Researcher: The chemical problem here is a long, mostly oily surface made by the target's helices, with aromatic rings along it and acidic side chains at its edges. A binder has to fill the greasy parts snugly and still answer the charges. The target is a transcription factor CBF/NF-Y/archaeal histone domain-containing protein from Viridiplantae, possibly one domain of a longer protein.

Target sequence: MSAENSGDEREGAVRDQDRLLPVANISRIMKKSLPGNAKIAKDAKETVQECLSEFISFITSEASDKCQRERRKTVNGDDLLWAMETLGFDDYVGPLKSYLNKFREAEKRAMAANAKEKREDKAAAGGAD

Starting binder, 63 residues: MLEALLSRLEERLLPIFMAKRPGGLSDEEIEKVVKKIVDGVKEEMRNIAYYMVENEEDIFLNQ

A model of the two together, with the target as the first chain:
């Protein structure tokens, strides 16, 4: 979570796929491995950016194609996992499936709690009036 | 395809670093730096994958 950075994606001022690839993140990754004052060549940064962009593009394109074939309007996490598995990014798939299941269960519990609270509030309001 | 992306990244970065020698690094130090960068990129790909599954709708809003 990026709570204090209410604009980590907005404050990054990204283009196209750069929302997922802020240039600052790329520089940070590379600087960790270099002496403190070493400068990073522009073409080195561009090379890393292109690699990450290809990763993202392969996944999003494959997921979008699956979604379209199934005549859905909205890509979901299952589409993304399918794309990752199909493209051979298997190392991430198992942990991501577990994570997504936990994320969805938390959403279900939150939605159920809200719905119950909303019914109780509605009944109480009607009774008070 | 992950291994192919990372191997290609290493192959492209190495000659750039050998030519530019950031920090005046030796050949051996450059090889280590490039490997560490590739490892860091692999970790960032993992972070991106987690973000994508959490923010499905946001990913495709700008298409």
């Amino acid at each position: 979570m990026s709570a204090e950075n209410s604009g980590d994606e907005r404050e990054g001022a990204v283009r196209d796929q750069d929302r997922l690839l802020p240039v600052a993140n790329i520089s940070r990754i590379m600087k960790k491995s270099l002496p403190g004052n070493a400068k990073i060549a522009k073409d080195a940064k561009e090379t890393v950016q292109e690699c990450l962009s290809e990763f993202i593009s392969f996944i999003t394109s494959e997921a979008s194609d699956k979604c379209q074939r199934e005549r859905r309007k909205t890509v979901n996490g299952d589409d993304l996992l399918w794309a990752m598995e199909t493209l051979g990014f298997d190392d991430y798939v198992g942990p991501l499936k577990s994570y997504l299941n936990k994320f969805r269960e938390a959403e279900k519990r939150a939605m159920a709690a809200n719905a119950k609270e909303k019914r109780e509030d509605k009944a109480a309001a009607g009774g008070a009036d | 395809m992950l291994e192919a992306l990372l191997s290609r990244l290493e192959e492209r970065l190495l000659p750039i670093f050998m030519a530019k020698r950031p920090g005046g690094l030796s050949d051996e130090e450059i090889e280590k730096v490039v490997k560490k960068i590739v490892d860091g990129v692999k970790e960032e790909m993992r972070n991106i994958a987690y973000y994508m599954v959490e923010n499905e709708e946001d990913i495709f809003l700008n298409q």

Modeller: Everything I report, structures and outcomes alike, is computed by a predictive model; no experiment has tested any of it. In the starting model, two binder helices lie on the target. Helix 1 sets Leu5, Leu9 and Leu13 along target residues from Ala44 to Phe58, while Arg12 pairs with the target's Glu50. Helix 2 runs from the target's Ser33 to its Tyr99, and a closing loop follows.

Researcher: Where does the R12L+P22L+I37P variant land relative to the best design so far, which is still the start?

Modeller: Far below it, by prediction, so the start stays. Arg12 packs on the target's Thr47 and pairs with Glu50, Pro22 touches Leu34, and Ile37 sits on Met30 from within helix 2. The variant gives no reliable pose, so its new contacts can't be read. Proline tends to break helices, which may explain much of this, but the three replacements aren't separated.

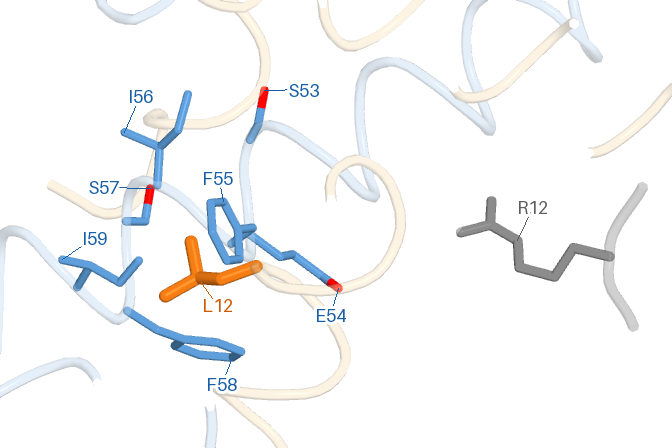
R12L beside target residues Glu54, Phe55 and Phe58, laid onto the earlier design's pose, with the old side chain gray, the new one orange and the target blue. Here and below, any dashes link polar atoms that lie close in one sampled model; some don't hold up in repeat predictions, and the text doesn't count them.

Researcher: Does E31K+K36R improve binding, or is it a liability?

Modeller: Neither; it's predicted neutral, and the start is kept. Residue 31, on helix 2, has no steady target contact before or after. At 36, lysine packs on the target's Ser33, while arginine hydrogen-bonds to that residue's backbone. Both side chains are long and positively charged, which probably makes the exchange an easy one.

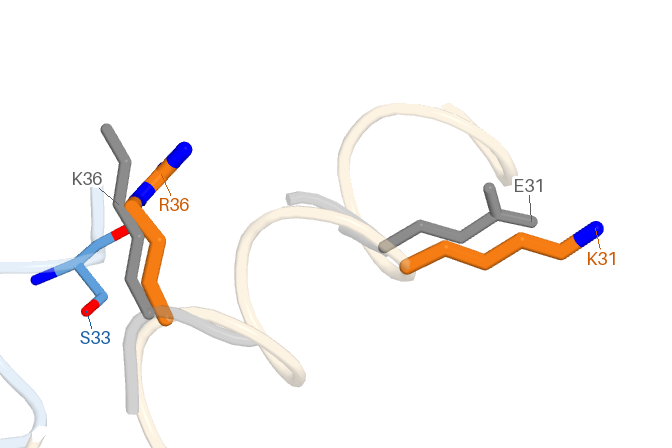
K36R and E31K, with the target's Ser33.

Researcher: Tag the I37V+A49P variant: better, worse or tie?

Modeller: Tie, as modelled; nothing is carried forward. Val37 still covers the target's Met30, as isoleucine does. Pro49 keeps Ala49's contact with Met84 and adds Leu96, although the salt bridge from the binder's Lys42 to the target's Asp91 disappears. Valine is only slightly smaller than isoleucine, so it likely fills the same spot. Proline in a helix is usually a risk, yet no net cost shows here.

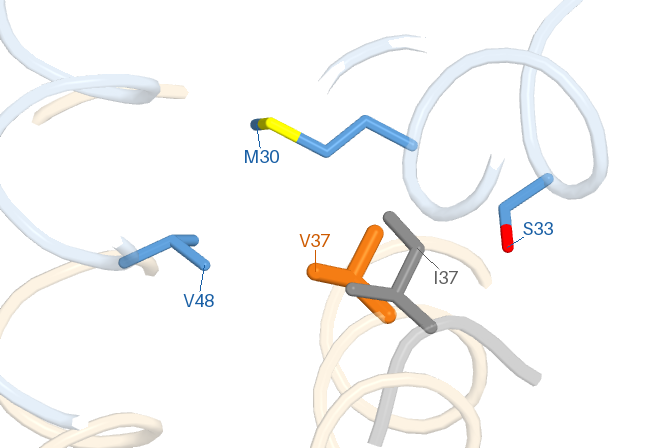
I37V, with target residues Met30, Ser33 and Val48.

Researcher: Does L2H+R12K+G23E favour binding or disfavour it?

Modeller: Neither, the prediction says, so the start remains the reference. At the beginning of helix 1, Leu2 packs on the target's Phe89 and Tyr92; His2 keeps only Phe89. Lys12 still packs on Thr47 but loses the modelled salt bridge to Glu50. Glu23, in the loop between helices, packs on Ala38, which glycine only grazes. Elsewhere, the binder's Lys20 gains a salt bridge to the target's Asp43, which may help offset the losses.

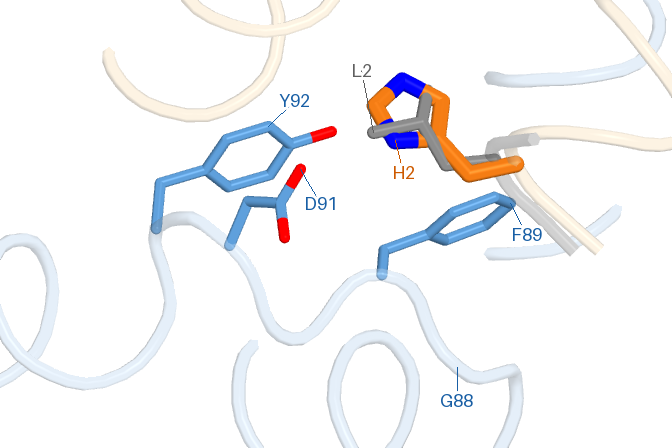
L2H, with target residues Phe89, Asp91 and Tyr92.

Researcher: How does L2E+Y50F look for binding?

Modeller: Unremarkable, with predicted binding unchanged and the start retained. Glu2 holds on to the target's Phe89, loses Tyr92, and sits close to Asp91, which carries the same charge. On helix 2, Tyr50 packs on Leu96 and Tyr99, and Phe50 keeps only Leu96. The ring itself survives, which may be why losing the hydroxyl matters little.

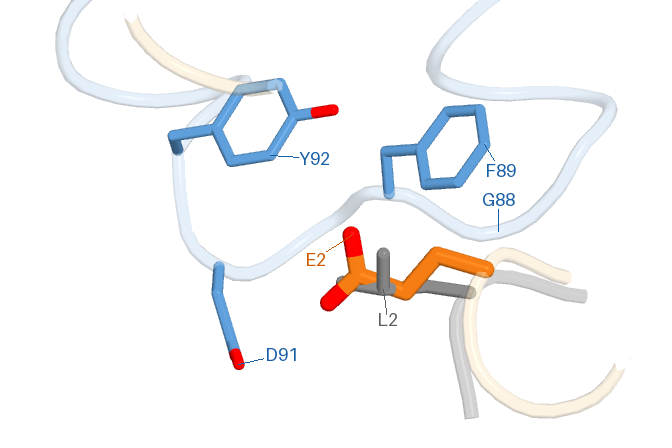
L2E, with target residues Phe89, Asp91 and Tyr92.

Researcher: Where does the L5W+L9F+I37N variant land relative to the best design so far?

Modeller: Below it, in the model's estimate, and the start stands. Trp5 keeps leucine's contacts with the target's Phe55, Phe58 and Phe89 and adds Cys51 and Glu54. Phe9 keeps Thr47, Val48 and Cys51. Asn37 still touches Met30 and hydrogen-bonds to Ser33. The contact list looks richer, not poorer, so it doesn't explain the drop. Polar asparagine on an oily patch is one suspect, but nothing isolates it from the two larger rings.

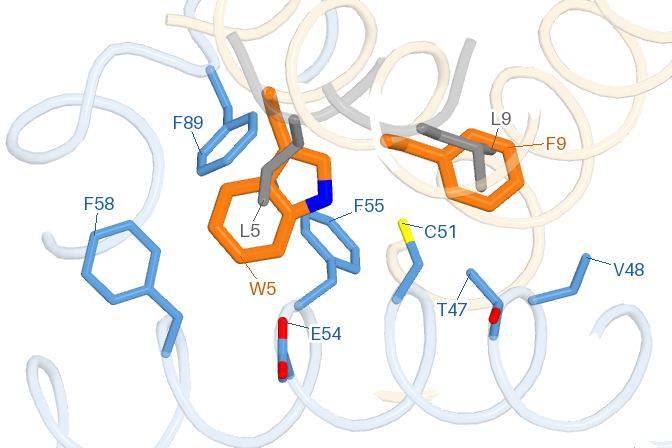
L5W and L9F, with target residues Cys51, Phe55, Phe58 and Phe89.

Researcher: Does I16V+F17L+E54K improve binding, or is it a liability?

Modeller: Neither; the predicted effect is neutral, and the start is kept. Val16, late in helix 1, still packs on the target's Asp43 and Ala44. Phe17 packs on Met30 and Leu34, whereas Leu17 only brushes Ala44. At the end of helix 2, Glu54 hydrogen-bonds to Tyr99; Lys54 merely packs against it. Why these losses cost nothing isn't clear from the contacts.

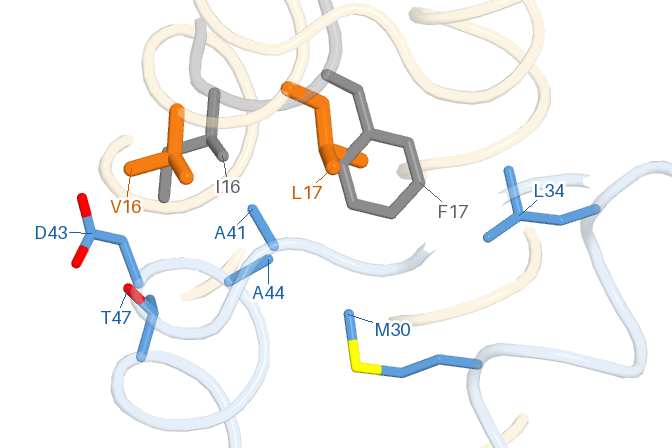
I16V and F17L, with target residues Met30, Leu34, Asp43 and Ala44.

Researcher: Tag the M1A+V33A+Y50W variant: better, worse or tie?

Modeller: Tie, by prediction, with no change to the best design. Met1 covers the target's Phe58, Leu87 and Phe89, and its backbone bonds to Leu87's; Ala1 keeps only Phe89. Ala33, at the start of helix 2, keeps Ser33 and loses Leu34. Trp50 holds Leu96 and Tyr99 and adds Pro95. The larger ring at 50 may compensate for the two trimmed side chains.

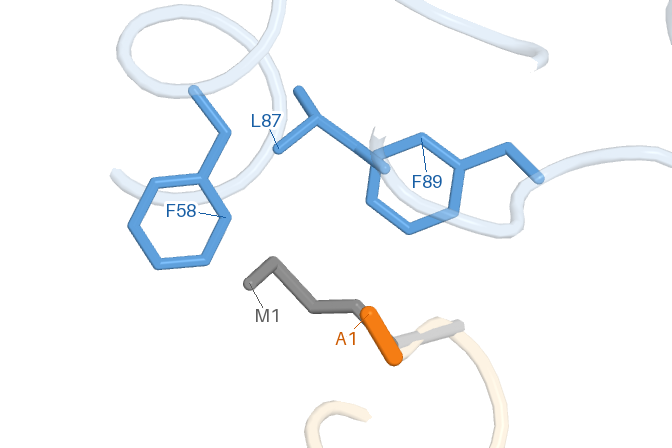
M1A, with target residues Phe58, Leu87 and Phe89.

Researcher: Does V33L+Y51R favour binding or disfavour it?

Modeller: Neither, it seems from the prediction; the start carries on. Leu33 makes the same contacts as valine, with the target's Ser33 and Leu34. On helix 2, Tyr51 packs on Leu20, and Arg51 instead hydrogen-bonds to that residue's backbone. A polar contact probably stands in for a packing one.

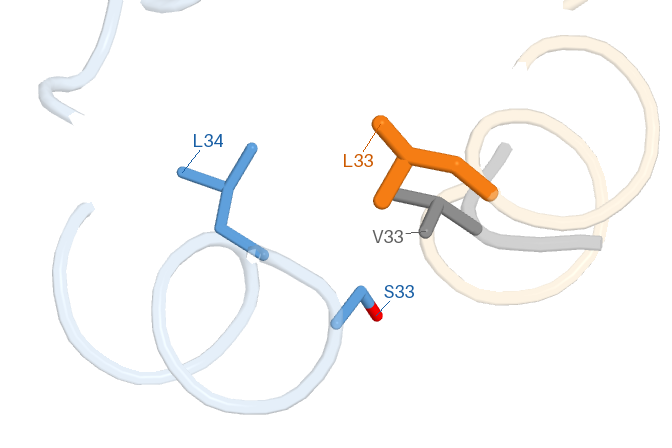
V33L, with target residues Ser33 and Leu34.

Researcher: How does L2V+F60D look for binding?

Modeller: Unremarkable: predicted binding holds level, and the start is kept. Val2 stays on the target's Phe89 but is too short to keep Tyr92. In the closing loop, Phe60 packs on Thr60, Val75 and Leu80, while Asp60 barely reaches Asp16. That is a real loss of oily contact, and the one gain nearby, the binder's Leu61 on the target's Ser64, only partly accounts for the level result.

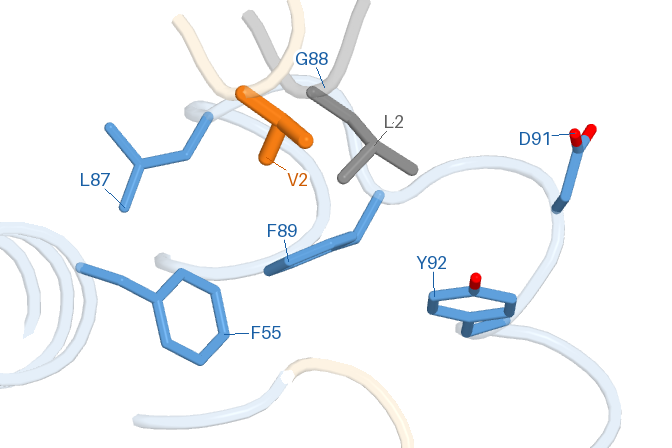
L2V, with target residues Phe55, Leu87, Phe89 and Tyr92.

Researcher: Where does the I37V+M45W+I48L variant land relative to the best design so far?

Modeller: Below it, as computed, so the start stays. Val37 again covers the target's Met30. In the middle of helix 2, Trp45 keeps Met45's contacts with Leu52, Phe55 and Tyr92 and adds Cys51. Leu48 keeps Ile56 but trades Phe55 for Leu20. The binder's Leu2 and Leu5 each lose a contact as well. Tryptophan's bulk may push its neighbours aside, though the replacements came together and I37V has already appeared in a tie.

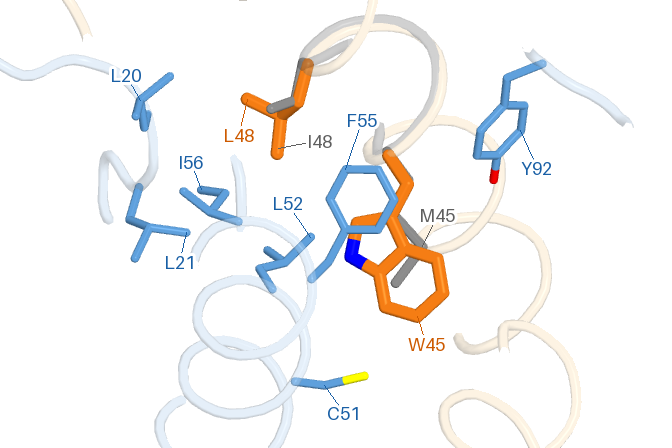
M45W and I48L, with target residues Leu20, Leu52, Phe55 and Ile56.

Researcher: Does L2I+V33S improve binding, or is it a liability?

Modeller: Neither; the model calls it neutral, and the start holds. Ile2 keeps the target's Phe89 and swaps Tyr92 for Phe55. Ser33 loses Leu34 but hydrogen-bonds to the backbone of the target's Ser33. That bond may repay the lost oily contact.

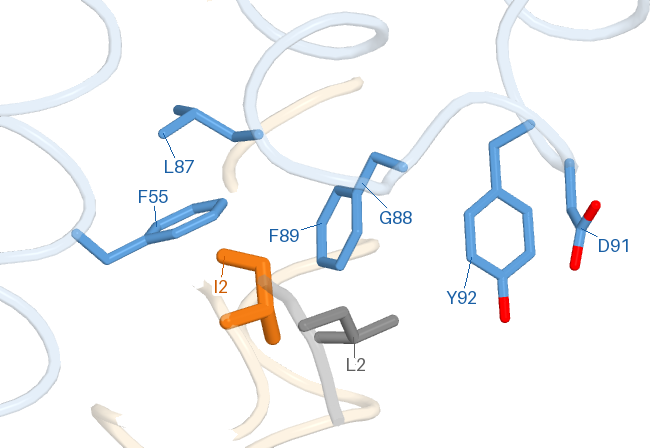
L2I, with target residues Phe55, Phe89 and Tyr92.

Researcher: Tag the I48R+N62R variant: better, worse or tie?

Modeller: Tie, in prediction, and nothing is adopted. Ile48 packs on the target's Phe55 and Ile56. Arg48 leaves both, hydrogen-bonds to the backbone of Arg19 and packs on Leu20 and Pro22. Residue 62, in the closing loop, grazes Arg19 as asparagine and has no steady contact as arginine. Arginine's length probably lets it find partners beyond the oily patch.

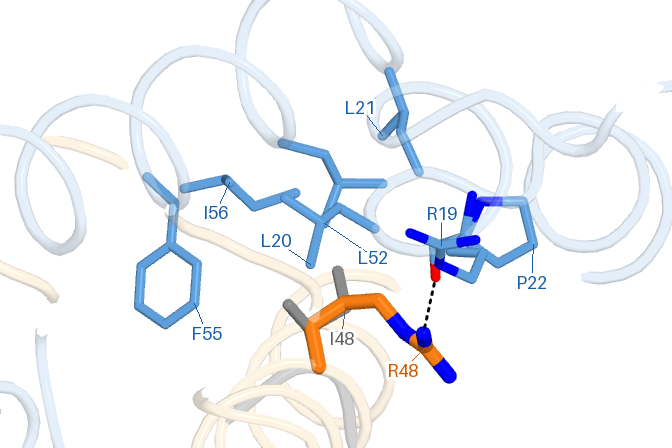
I48R, with target residues Arg19, Leu20, Phe55 and Ile56.

Researcher: Does L9W+E44D favour binding or disfavour it?

Modeller: Disfavours it, and by a large predicted margin; the start is kept. Leu9, midway along helix 1, packs on the target's Thr47, Val48 and Cys51. Trp9 keeps only Cys51, adding Phe55 and a hydrogen bond to Glu54. On helix 2, Asp44 keeps Ile29, loses Leu52 and hydrogen-bonds to Asn25. Tryptophan is probably too big for leucine's place, but the shorter acid at 44 can't be ruled out.

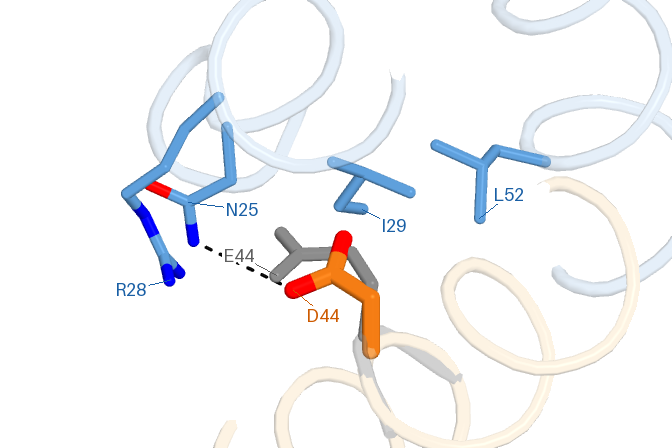
E44D, with target residues Asn25, Ile29 and Leu52.

Researcher: How does F17Y+E44D+Y50A look for binding?

Modeller: Poor; binding is predicted to deteriorate, so the start remains. Tyr17 actually gains, keeping the target's Met30 and Leu34, adding Ala41 and Ala44, and hydrogen-bonding to Ala41's backbone. Asp44 again gives up Leu52. Ala50 barely touches Leu96 and loses Tyr99. The missing ring at 50 is a plausible cause, since phenylalanine and tryptophan there both appear in ties, but E44D is shared with the previous variant and is also a candidate.

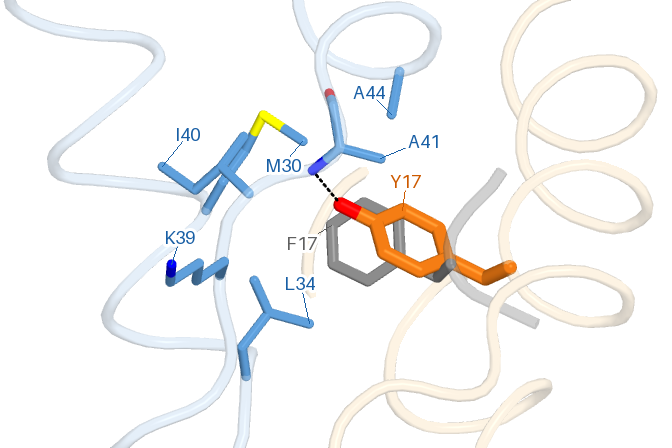
F17Y, with target residues Met30, Leu34, Ala41 and Ala44.

Researcher: Where does the F17M+K20R+F60Y variant land relative to the best design so far?

Modeller: On par with it, the prediction says, and the start stays. Met17 only grazes the target's Leu34 and Ala44. Arg20, at the end of helix 1, keeps lysine's packing on Ala41 and adds a salt bridge to Asp43. Tyr60 leaves Thr60 and Leu80 and lightly touches Lys73, Thr74 and Val75. The new charge pair may balance the weaker packing.

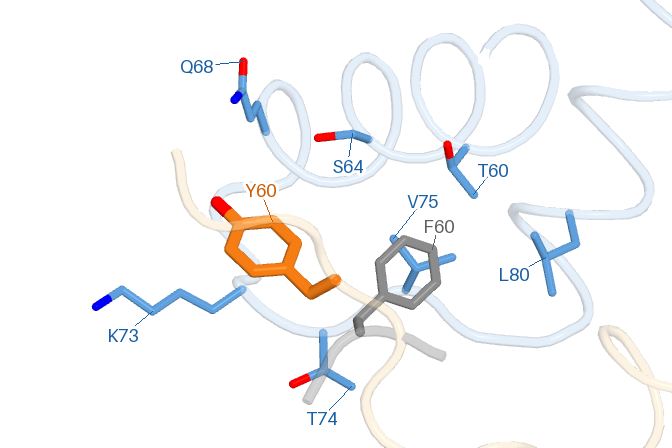
F60Y, with target residues Thr60, Lys73, Val75 and Leu80.

Researcher: Does R12K+K36R+E56P improve binding, or is it a liability?

Modeller: It improves predicted binding, and all three replacements are carried forward. Lys12 keeps the target's Thr47 without the modelled salt bridge to Glu50, and Arg36 again bonds to Ser33's backbone. In the loop after helix 2, Glu56 packs on Asn76 and hydrogen-bonds to Gly77's backbone; Pro56 keeps only the packing. Proline may help by stiffening the loop. R12K and K36R each appear in earlier ties, which points towards E56P without proving it.

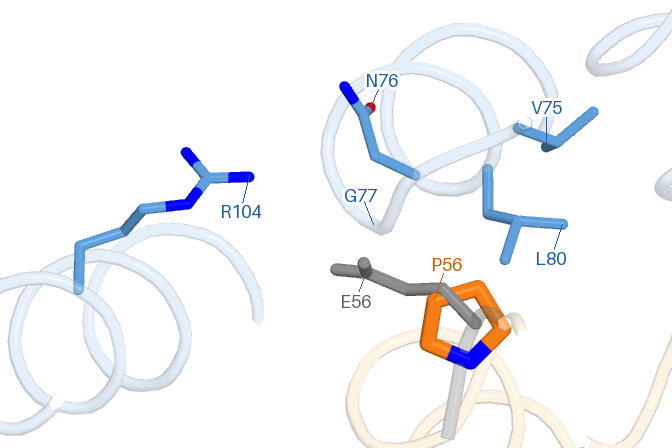
E56P, with target residues Val75, Asn76 and Gly77.

Researcher: With Lys12, Arg36 and Pro56 now in place, tag the D39E+M45F variant: better, worse or tie?

Modeller: Tie, as predicted, so that design stays the best. Residue 39, on helix 2, has no steady target contact as either acid. Phe45 keeps Met45's packing on the target's Leu52 and Phe55 and adds Cys51 and Tyr92, while the binder's Val41 loses Leu52. The gain and the loss may roughly cancel.

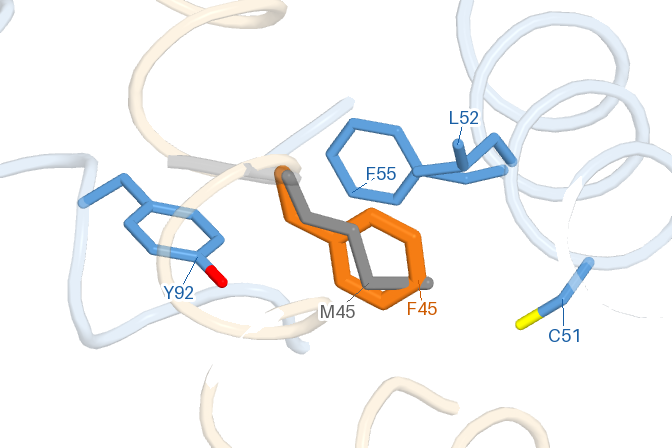
M45F, with target residues Cys51, Leu52, Phe55 and Tyr92.

Researcher: Does L2E+I48L, on that same design, favour binding or disfavour it?

Modeller: Favours it, by prediction, and both replacements are carried forward. Glu2 keeps the target's Phe89, loses Tyr92 and again sits near like-charged Asp91. Leu48 keeps Ile56 and exchanges Phe55 for Leu52. The binder's Val53 also gains Gly77 and Leu81. Leucine's different branching may suit this patch, but L2E was in a tie and I48L in a losing variant before, so the credit stays shared and the contacts don't settle it.

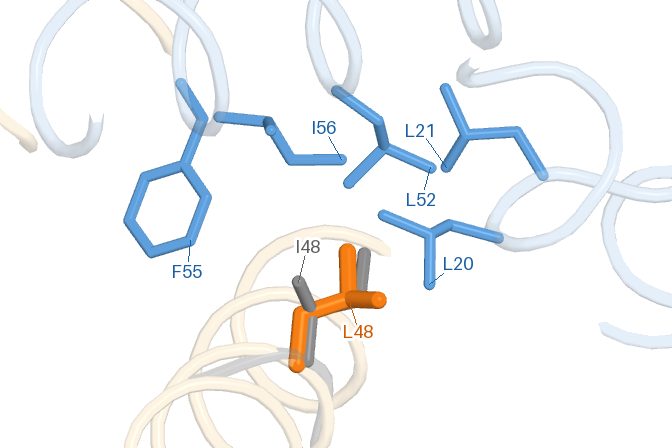
I48L, with target residues Leu20, Leu52, Phe55 and Ile56.

Researcher: So which design ends up on top, and what does it contain?

Modeller: This last one, with L2E, R12K, K36R, I48L and E56P. It is predicted to be far better than the start, and its modelled interface is confident. There, Lys12 does pair with the target's Glu50, and Lys20 with Asp43.

Final binder: MEEALLSRLEEKLLPIFMAKRPGGLSDEEIEKVVKRIVDGVKEEMRNLAYYMVENPEDIFLNQ

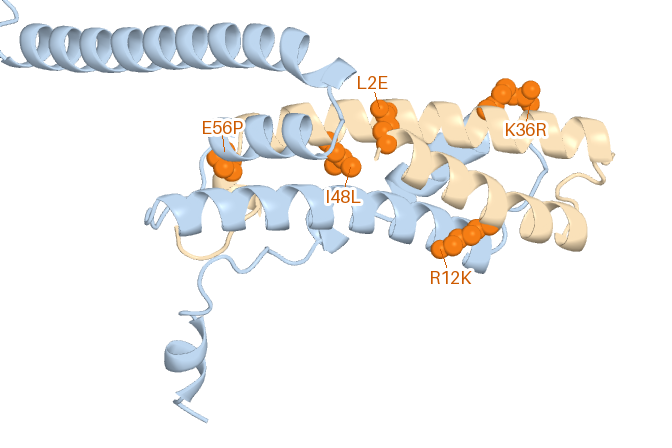
The whole complex, with the target pale blue, the binder pale orange and the side chains that differ from the start as orange spheres.

Researcher: What does this target want from a binder?

Modeller: The predictions favor a helix 1 with medium-sized oily side chains facing the target's Ala44 to Phe58. Leucine at 5 and 9 is the safe choice, since larger rings there appear only in losing variants, always with other replacements. Position 12 suits a positive charge near Glu50: lysine serves, while leucine appears only in the failed triple. Position 20 wants a positive charge too, near Asp43.

On helix 2, position 37 wants a small oily side chain over Met30; valine's record is mixed, and asparagine and proline occur only in losing variants. Position 36 suits arginine, reaching Ser33's backbone. Position 44 is best left as glutamate, because both variants with aspartate lose, though never alone. Position 50 seems to need an aromatic ring against Leu96. Methionine or phenylalanine works at 45, while tryptophan is doubtful. Position 48 accepts leucine in the best design and even tolerates arginine.

Other places are forgiving. Position 2 takes many side chains as long as Phe89 stays covered, and 33 accepts small or oily ones. Proline at 56 belongs to a winning set. The main things to avoid are oversized rings in leucine's places, proline at 37, and judging a variant by its number of contacts, since several with added contacts are still predicted to be worse.